The target was a WAPL domain-containing protein from rosids, and the sequence used may represent a single domain of it. Its binding site was a largely helical surface of aliphatic and aromatic side chains, bordered by several glutamates and taking in the N-terminus and neighboring loops.

Target sequence: MIVEAYSALLLAFLSTESRSIRNAIRDYLPKRDLAILVPVLDRFVAFHTTLNMIPPETHKAVMEVIESCKLP

Starting binder, an 81-residue minibinder: MEEVIKELVEFLEDYKKEDISGNEYYRKIIIKALKELKEIIEEKALSKLEDPEIKKRVELALGFMKDFIEFLEKELEKEKQ

The two are predicted to dock like this:
């Protein structure tokens, strides 16, 4: 769960660099869909919020990238 | 960047079933995996990012990972007194 979540976060951020990188990530993912990262990232946020370990700037960046993963 | 993507997807899939927060053995495994993951990004991905705003976000994630790794390491040290 934790390692999975950080891997998902890094993939999600990388997917915003360019369309080429986004398409490559999509092609390597199960079901070729960035949306599979969303539930993982939701749990990541919930976990670190429970620990009171997520700075506001990090929280904002993660929420924005979660919304990005929902787009085609 | 394709090599980095492959490695990250392998981490994503290999660690899907892990779900241990309180076990010393699994904390050691998590720490090692997070360090490897961080090293992959630092050594292979950061120099390939052209958009400075995206690079800053990745660096933010790396800093957050570093803090969490240190948290886990401190918890392990307390348990070994």
């Amino acid at each position: 769960m934790i390692v999975e979540a950080y891997s998902a976060l890094l993939l999600a951020f990388l997917s915003t660099e360019s369309r080429s990188i986004r398409n490559a990530i999509r092609d390597y993912l199960p079901k070729r869909d960035l949306a599979i990262l969303v539930p993982v990232l939701d749990r990541f946020v919930a976990f670190h919020t429970t620990l009171n370990m997520i700075p506001p700037e990090t929280h904002k960046a993660v929420m924005e990238v979660i919304e990005s993963c929902k787009l085609p | 960047m394709e090599e980095v993507i492959k490695e990250l997807v392998e981490f994503l899939e290999d660690y899907k079933k892990e779900d241990i927060s309180g076990n010393e053995y699994y904390r050691k495994i998590i720490i090692k995996a997070l360090k490897e993951l961080k090293e992959i990004i630092e050594e292979k991905a950061l120099s390939k990012l052209e958009d400075p705003e995206i690079k800053k976000r990745v660096e933010l994630a790396l800093g957050f990972m570093k803090d969490f790794i240190e948290f886990l390491e401190k918890e392990l040290e307390k348990e070994k007194q």

All complexes were modeled and all binding outcomes predicted from them; nothing was measured.

In the starting model, binder helix 1 lay along target L10, L11, I21 and Y28, and helix 2 covered target V3, Y6 and L10. The following loop met target L14 and E17, while helix 3 ran from target F13 to a patch around F44, H48 and M53. Each design was made from, and compared with, the best binder up to that point, called the baseline.

The first design combined Y to W at position 15 with L to V at position 49. Against the baseline, the pair was predicted to give a far poorer binder. Binder Y15, in helix 1, had touched target V3 and shared a backbone hydrogen bond with target M1, while loop residue L49 had rested on target L14 and E17. The variant could not be placed reliably on the target, and neither the larger ring nor the shorter loop side chain could be singled out as the cause.

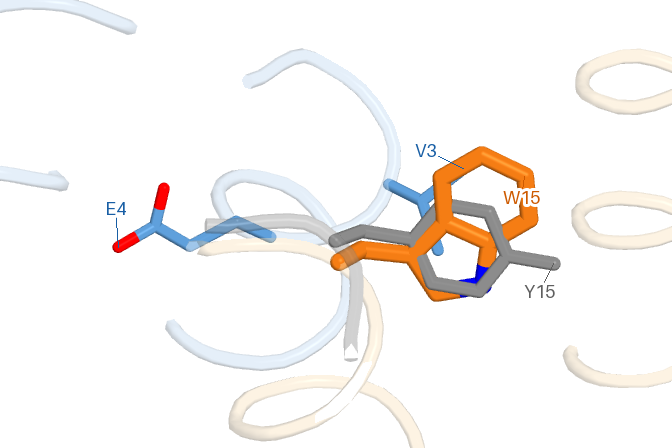
Y to W at binder position 15 beside target V3 and E4, with the old side chain in gray, the new one in orange and target residues in blue. The close-ups each come from a single predicted structure, whose polar contacts are dashed; the text counts only contacts that most of the models share.

With E to V at position 7, modeled binding was about the same as for the baseline. Neither side chain at this helix 1 position made a lasting contact with the target, which probably explained why removing the charge mattered little. The replacement was not kept.

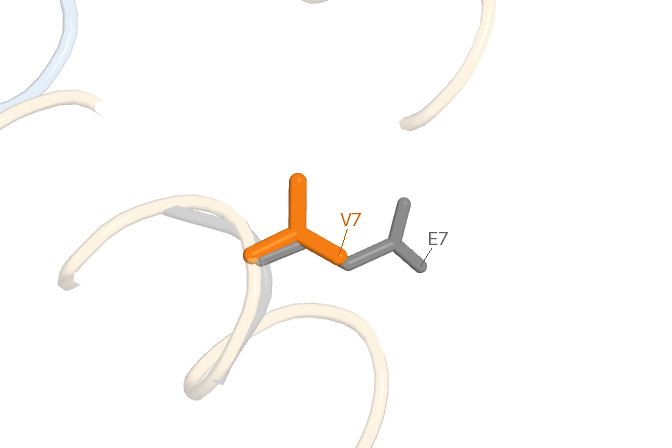
E to V at binder position 7, with no target residue near enough to be drawn.

For M to L at position 1, predicted affinity diminished. Both residues lay against target I21 from the binder's N-terminus, and contacts elsewhere were both gained and lost. The flexible, unbranched methionine may have fitted this edge better, but the contacts offered no clear explanation. Methionine stayed.

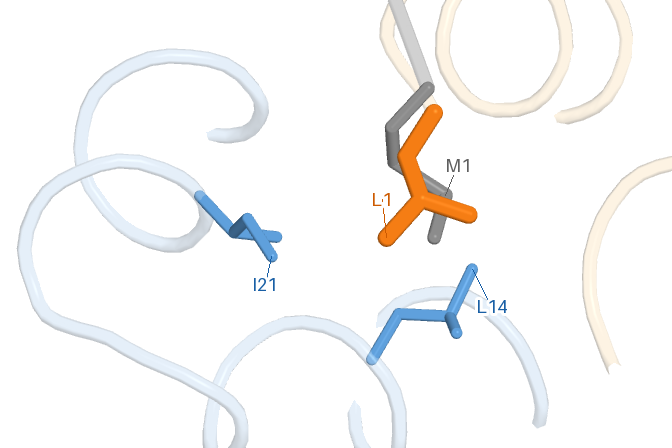
M to L at binder position 1, with target L14 and I21.

F to D at position 68 was predicted to leave binding essentially unchanged. In helix 3, the phenylalanine had sat among target Y6, F47, H48 and M53. Aspartate gave up the latter three, but touched target I2 and formed a hydrogen bond with target Y6. The polar interaction may have offset the lost aromatic packing, or the ring may have contributed little to begin with. The baseline kept F68.

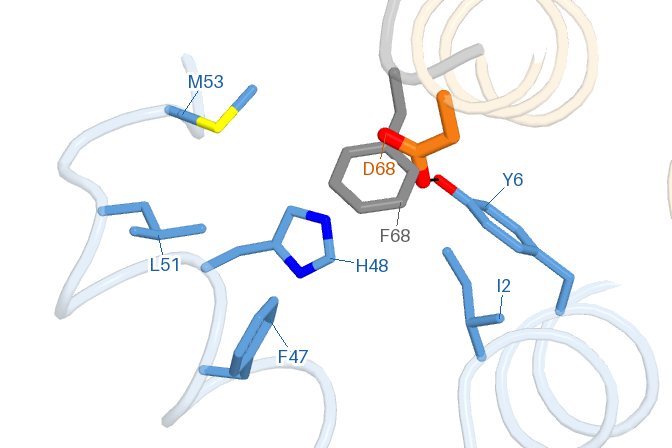
F to D at binder position 68, with target I2, Y6, F47, H48, L51 and M53.

With V to N at position 9, computed binding was much weaker than for the baseline. Binder V9, in helix 1, had nestled against target L11 and Y28, whereas the variant had no dependable binding arrangement and was discarded. A polar amide between these side chains would probably have given up water without finding good hydrogen-bond partners.

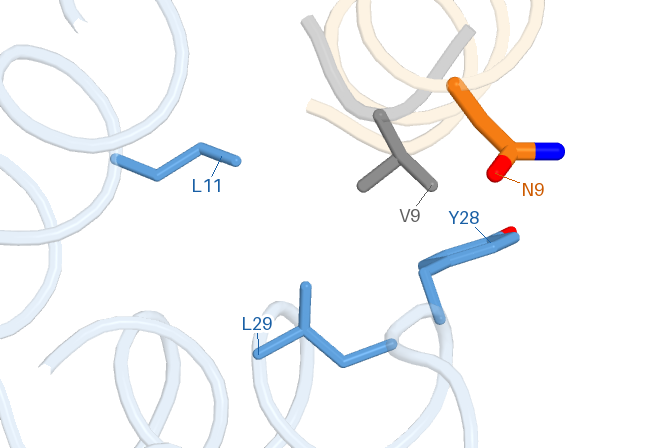
V to N at binder position 9, overlaid on the baseline complex, with target L11, Y28 and L29.

After replacement of M to R at position 1, expected affinity fell sharply. The model no longer settled on a clear complex, so no new contacts could be assigned. A charged guanidinium group was presumably a poor substitute for methionine against the nonpolar target I21, and the design was dropped.

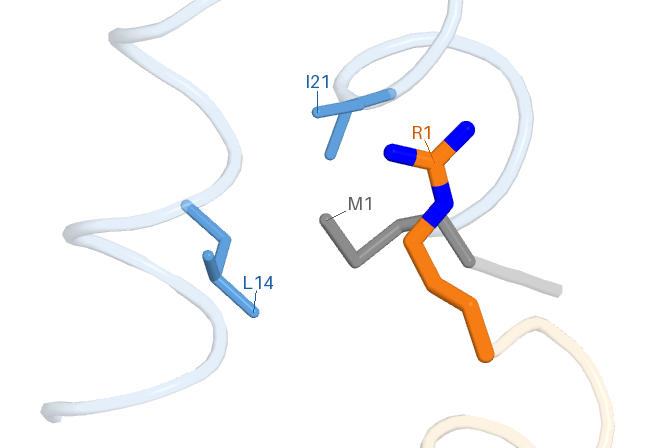
M to R at binder position 1, with target L14 and I21.

I to L at position 54 was predicted to yield a binder comparable to the baseline. Near the start of helix 3, isoleucine had contacted target T16 and E17. Leucine kept E17 and exchanged T16 for target F13, while binder L49 lost its contacts with target L14 and E17. The isomer appeared to redistribute local packing without net benefit and was not adopted.

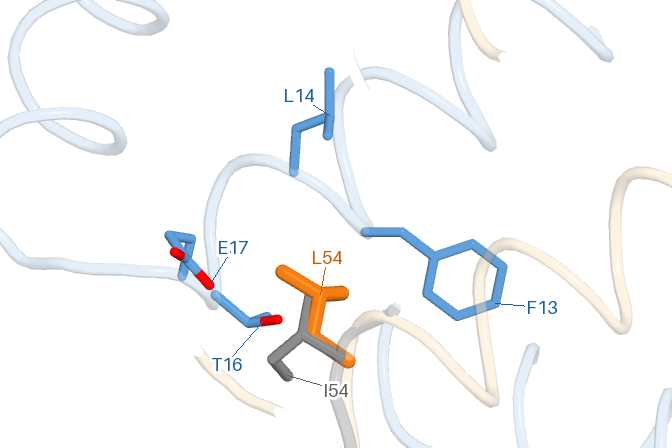
I to L at binder position 54, with target F13, L14, T16 and E17.

With Y to H at position 15, modeled binding stayed close to that of the baseline. Histidine preserved both the contact with target V3 and the hydrogen bond to target M1, which joined the two backbones and needed no tyrosine hydroxyl. The smaller ring seemed sufficient but offered no advantage, so Y15 remained.

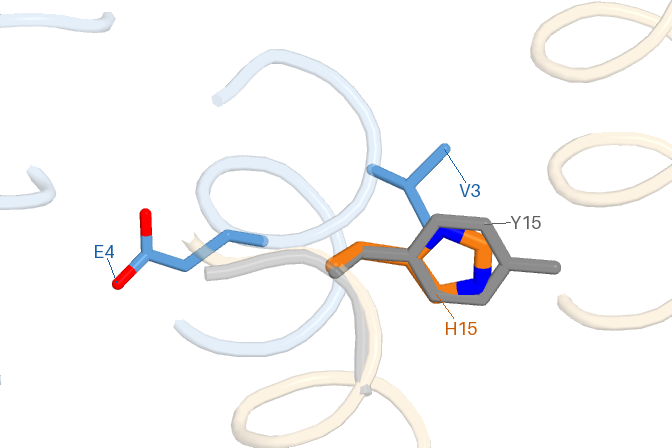
Y to H at binder position 15, with target V3 and E4.

For L to H at position 49, predicted affinity was greatly diminished. Leucine had linked the binder loop to target L14 and E17, and with histidine no trustworthy placement emerged. This single replacement suggested that a flat, polar ring could not stand in for aliphatic packing beside target L14. It was rejected.

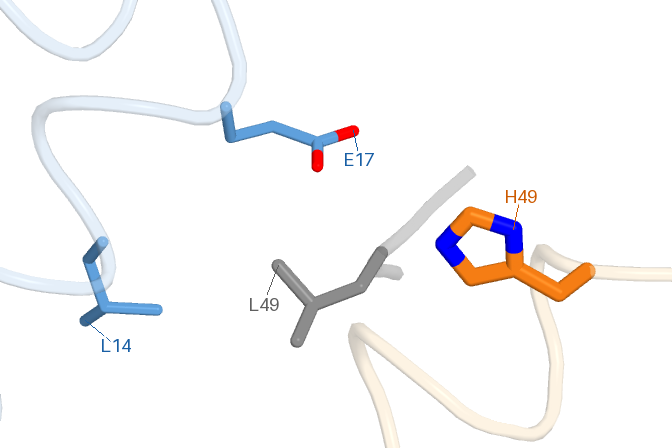
L to H at binder position 49, overlaid on the baseline complex, with target L14 and E17.

V to D at position 9 was predicted to make a far poorer binder and was also rejected. As with asparagine, the complex was too uncertain for contacts to be read. Burying a carboxylate against target L11 and Y28 would be costly, and the two results together pointed to a need for a nonpolar side chain here.

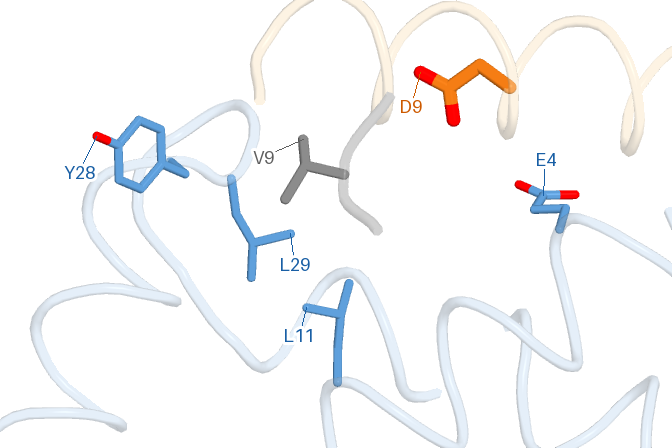
V to D at binder position 9, overlaid on the baseline complex, with target E4, L11, Y28 and L29.

With I to V at position 41 and I to V at position 54, computed binding was stronger, and this design became the baseline. Each valine was one carbon smaller yet kept the same partners: target L10 for binder V41 in helix 2, and target T16 and E17 for binder V54. Elsewhere, binder E13 reached target P30 and binder L34 reached target I2, although binder D51 came near the like-charged target E17. The smaller side chains may have let the helices seat better, but their separate contributions were unresolved.

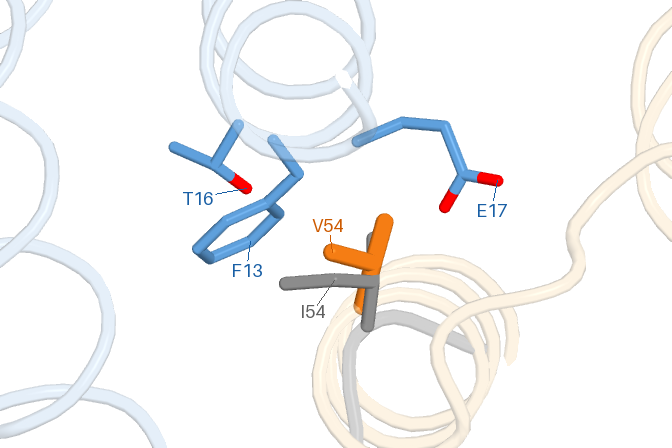
I to V at binder position 54, with target F13, T16 and E17.

For F to K at position 68, predicted affinity was roughly retained. Lysine stayed against target I2 and Y6 but lost the ring's contacts with target F47, H48 and M53, and binder F64 and F71 also parted from target M53. Since side chains of either charge had now been tolerated, aromatic packing at position 68 appeared dispensable. The baseline was unchanged.

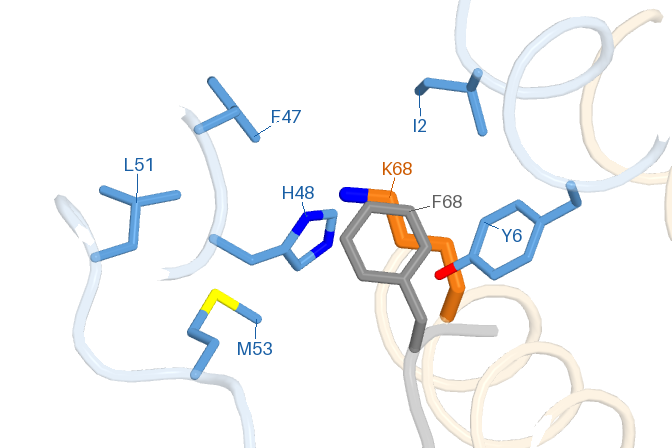
F to K at binder position 68, with target I2, Y6, F47, H48, L51 and M53.

L to F at position 49, together with V to I at position 54, was predicted to leave a poorer binder and was not carried forward. Binder F49 still met target L14 and E17, and binder I54 still met target T16 and E17. However, the backbone hydrogen bond from binder D51 to target E17 disappeared, as did a contact between binder A61 and target L9. Added bulk at either position, or both, may have shifted the loop and adjoining helix.

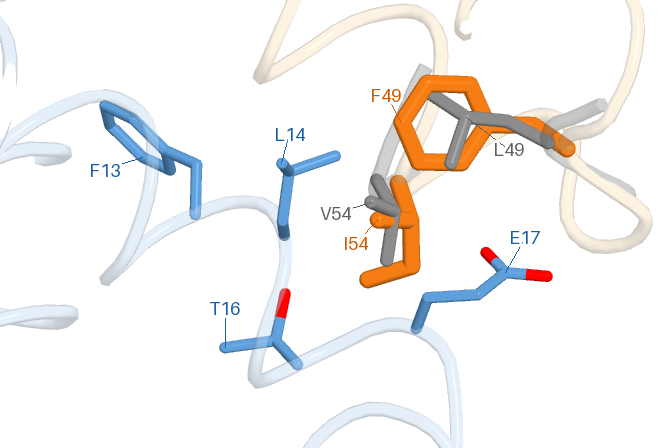
V to I at binder position 54 and L to F at position 49, with target F13, L14, T16 and E17.

With E to R at position 2 and L to I at position 12, both in helix 1, expected binding was about level with the baseline. Arginine exchanged the glutamate's hydrogen bond and packing with target Y28 for a salt bridge to target D27 and contact with target A24. Isoleucine retained target E4, S7 and A8 but no longer reached target L37. Gains and losses may have cancelled, and neither replacement was kept.

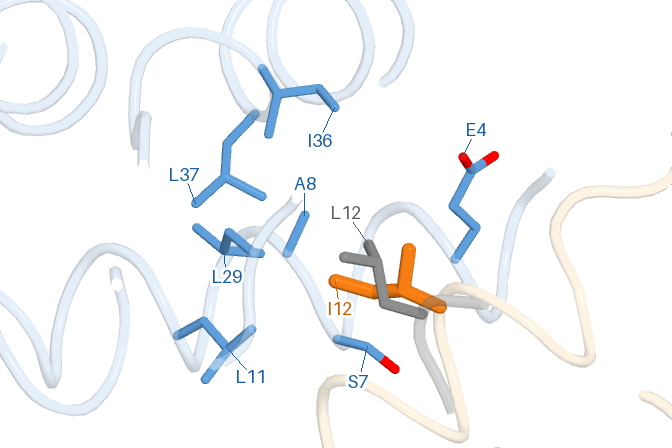
L to I at binder position 12, with target E4, S7, A8, L11, L29, I36 and L37.

For V to Q at position 54, modeled affinity declined. Glutamine maintained contact with target T16 and E17 and added a hydrogen bond to T16. Farther along helix 3, however, binder L60 lost target T58 and binder A61 lost target L9. The new bond apparently did not repay the cost of accommodating a longer, polar side chain, and valine stayed.

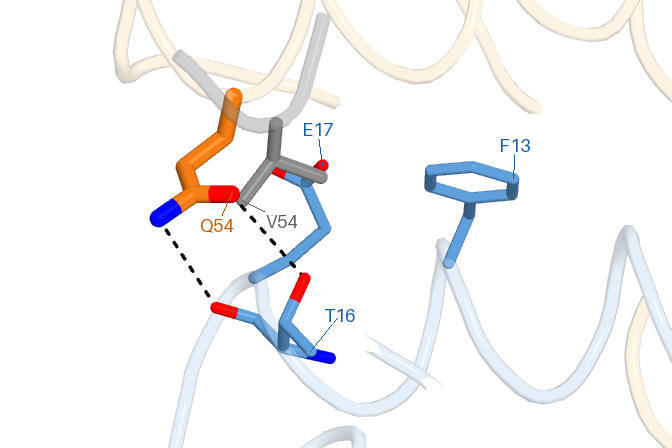
V to Q at binder position 54, with target F13, T16 and E17.

E to K at position 50 was predicted to leave binding much as it was. This loop residue hydrogen-bonded to target E17 through its backbone, and lysine did the same without forming a salt bridge. That probably explained why reversing the charge beside a glutamate brought no gain. The baseline retained E50.

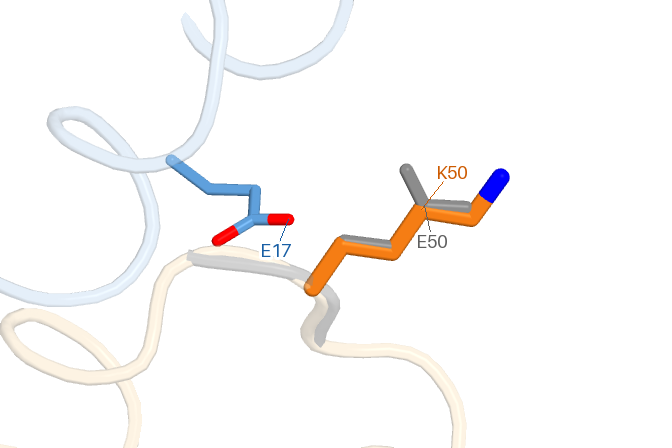
E to K at binder position 50, with target E17.

With L to Y at position 49 and L to I at position 60, computed binding was far weaker, and the design was set aside. Tyrosine kept target L14 but lost target E17, while isoleucine in helix 3 kept target T58 but lost target E57. Either loss could have mattered, although the result matched the poor showing of every other design that altered binder L49.

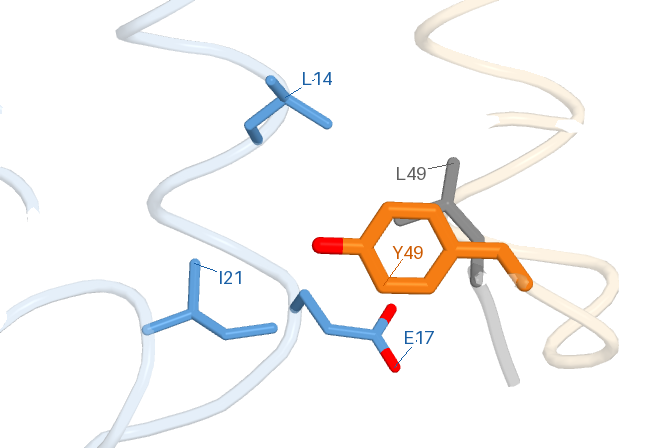
L to Y at binder position 49, with target L14, E17 and I21.

For L to I at position 8 combined with E to K at position 50, predicted affinity held near the baseline. In helix 1, isoleucine preserved the contact with target L11 and added target S7, while binder L12 lost target L37. Binder K50 again kept the backbone bond to target E17. Position 8 seemed to accept either aliphatic isomer, and the pair was not adopted.

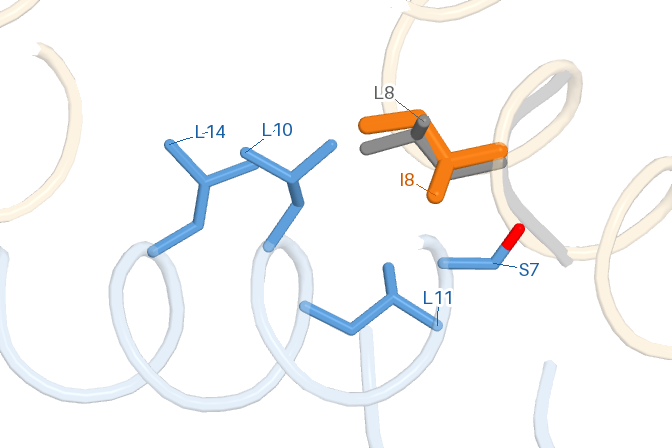
L to I at binder position 8, with target S7, L10, L11 and L14.

F to M at position 64 was predicted to give a better binder than the baseline and was kept. From helix 3, phenylalanine had occupied a pocket lined by target Y6, F44, H48, M53, I54, P55 and T58. Methionine retained all of these except M53, and its backbone formed a hydrogen bond with target Y6. Binder R57 also gained contact with target A61, though some packing was lost elsewhere. A flexible hydrophobic chain may have fitted the pocket more easily than a rigid ring.

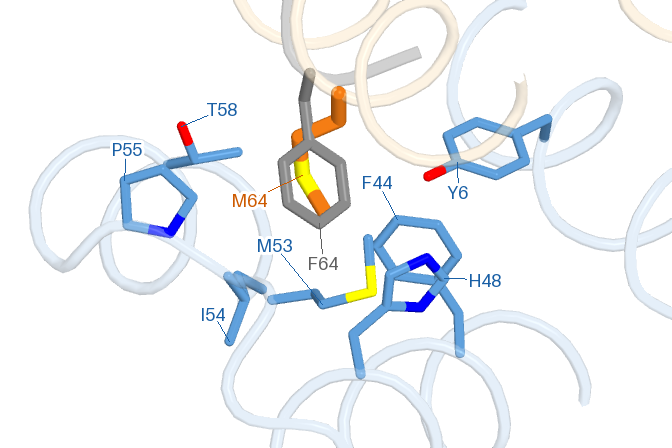
F to M at binder position 64, with target Y6, F44, H48, M53, I54, P55 and T58.

This design was the best overall, carrying I to V at positions 41 and 54 and F to M at position 64. It was predicted to bind far better than the starting binder, and its interface was modeled with confidence.

Final sequence: MEEVIKELVEFLEDYKKEDISGNEYYRKIIIKALKELKEIVEEKALSKLEDPEVKKRVELALGMMKDFIEFLEKELEKEKQ

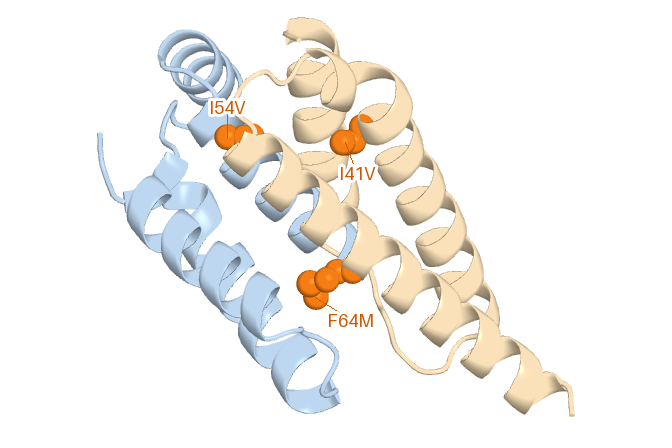
The whole final complex, with the target in pale blue, the binder in pale orange and side chains that differ from the start as orange spheres.

Overall, the predictions favored a binder that covered the target's nonpolar surface with moderately sized hydrophobic side chains. The most sensitive positions tested were binder M1 against target I21, binder V9 against target L11 and Y28, and binder L49 against target L14 and E17. Methionine was preferred to phenylalanine at position 64, in the pocket by target Y6 and F44, and valines were preferred as a pair at positions 41 and 54. Backbone hydrogen bonds to target M1 and E17 accompanied this packing. Binder positions 7, 50 and 68 tolerated changes in charge, and position 15 accepted histidine. The predictions argued against polar or charged residues at position 9, arginine or even leucine at position 1, glutamine at position 54, and histidine at position 49, where valine and larger aromatic rings were also suspect, though tested only alongside other replacements.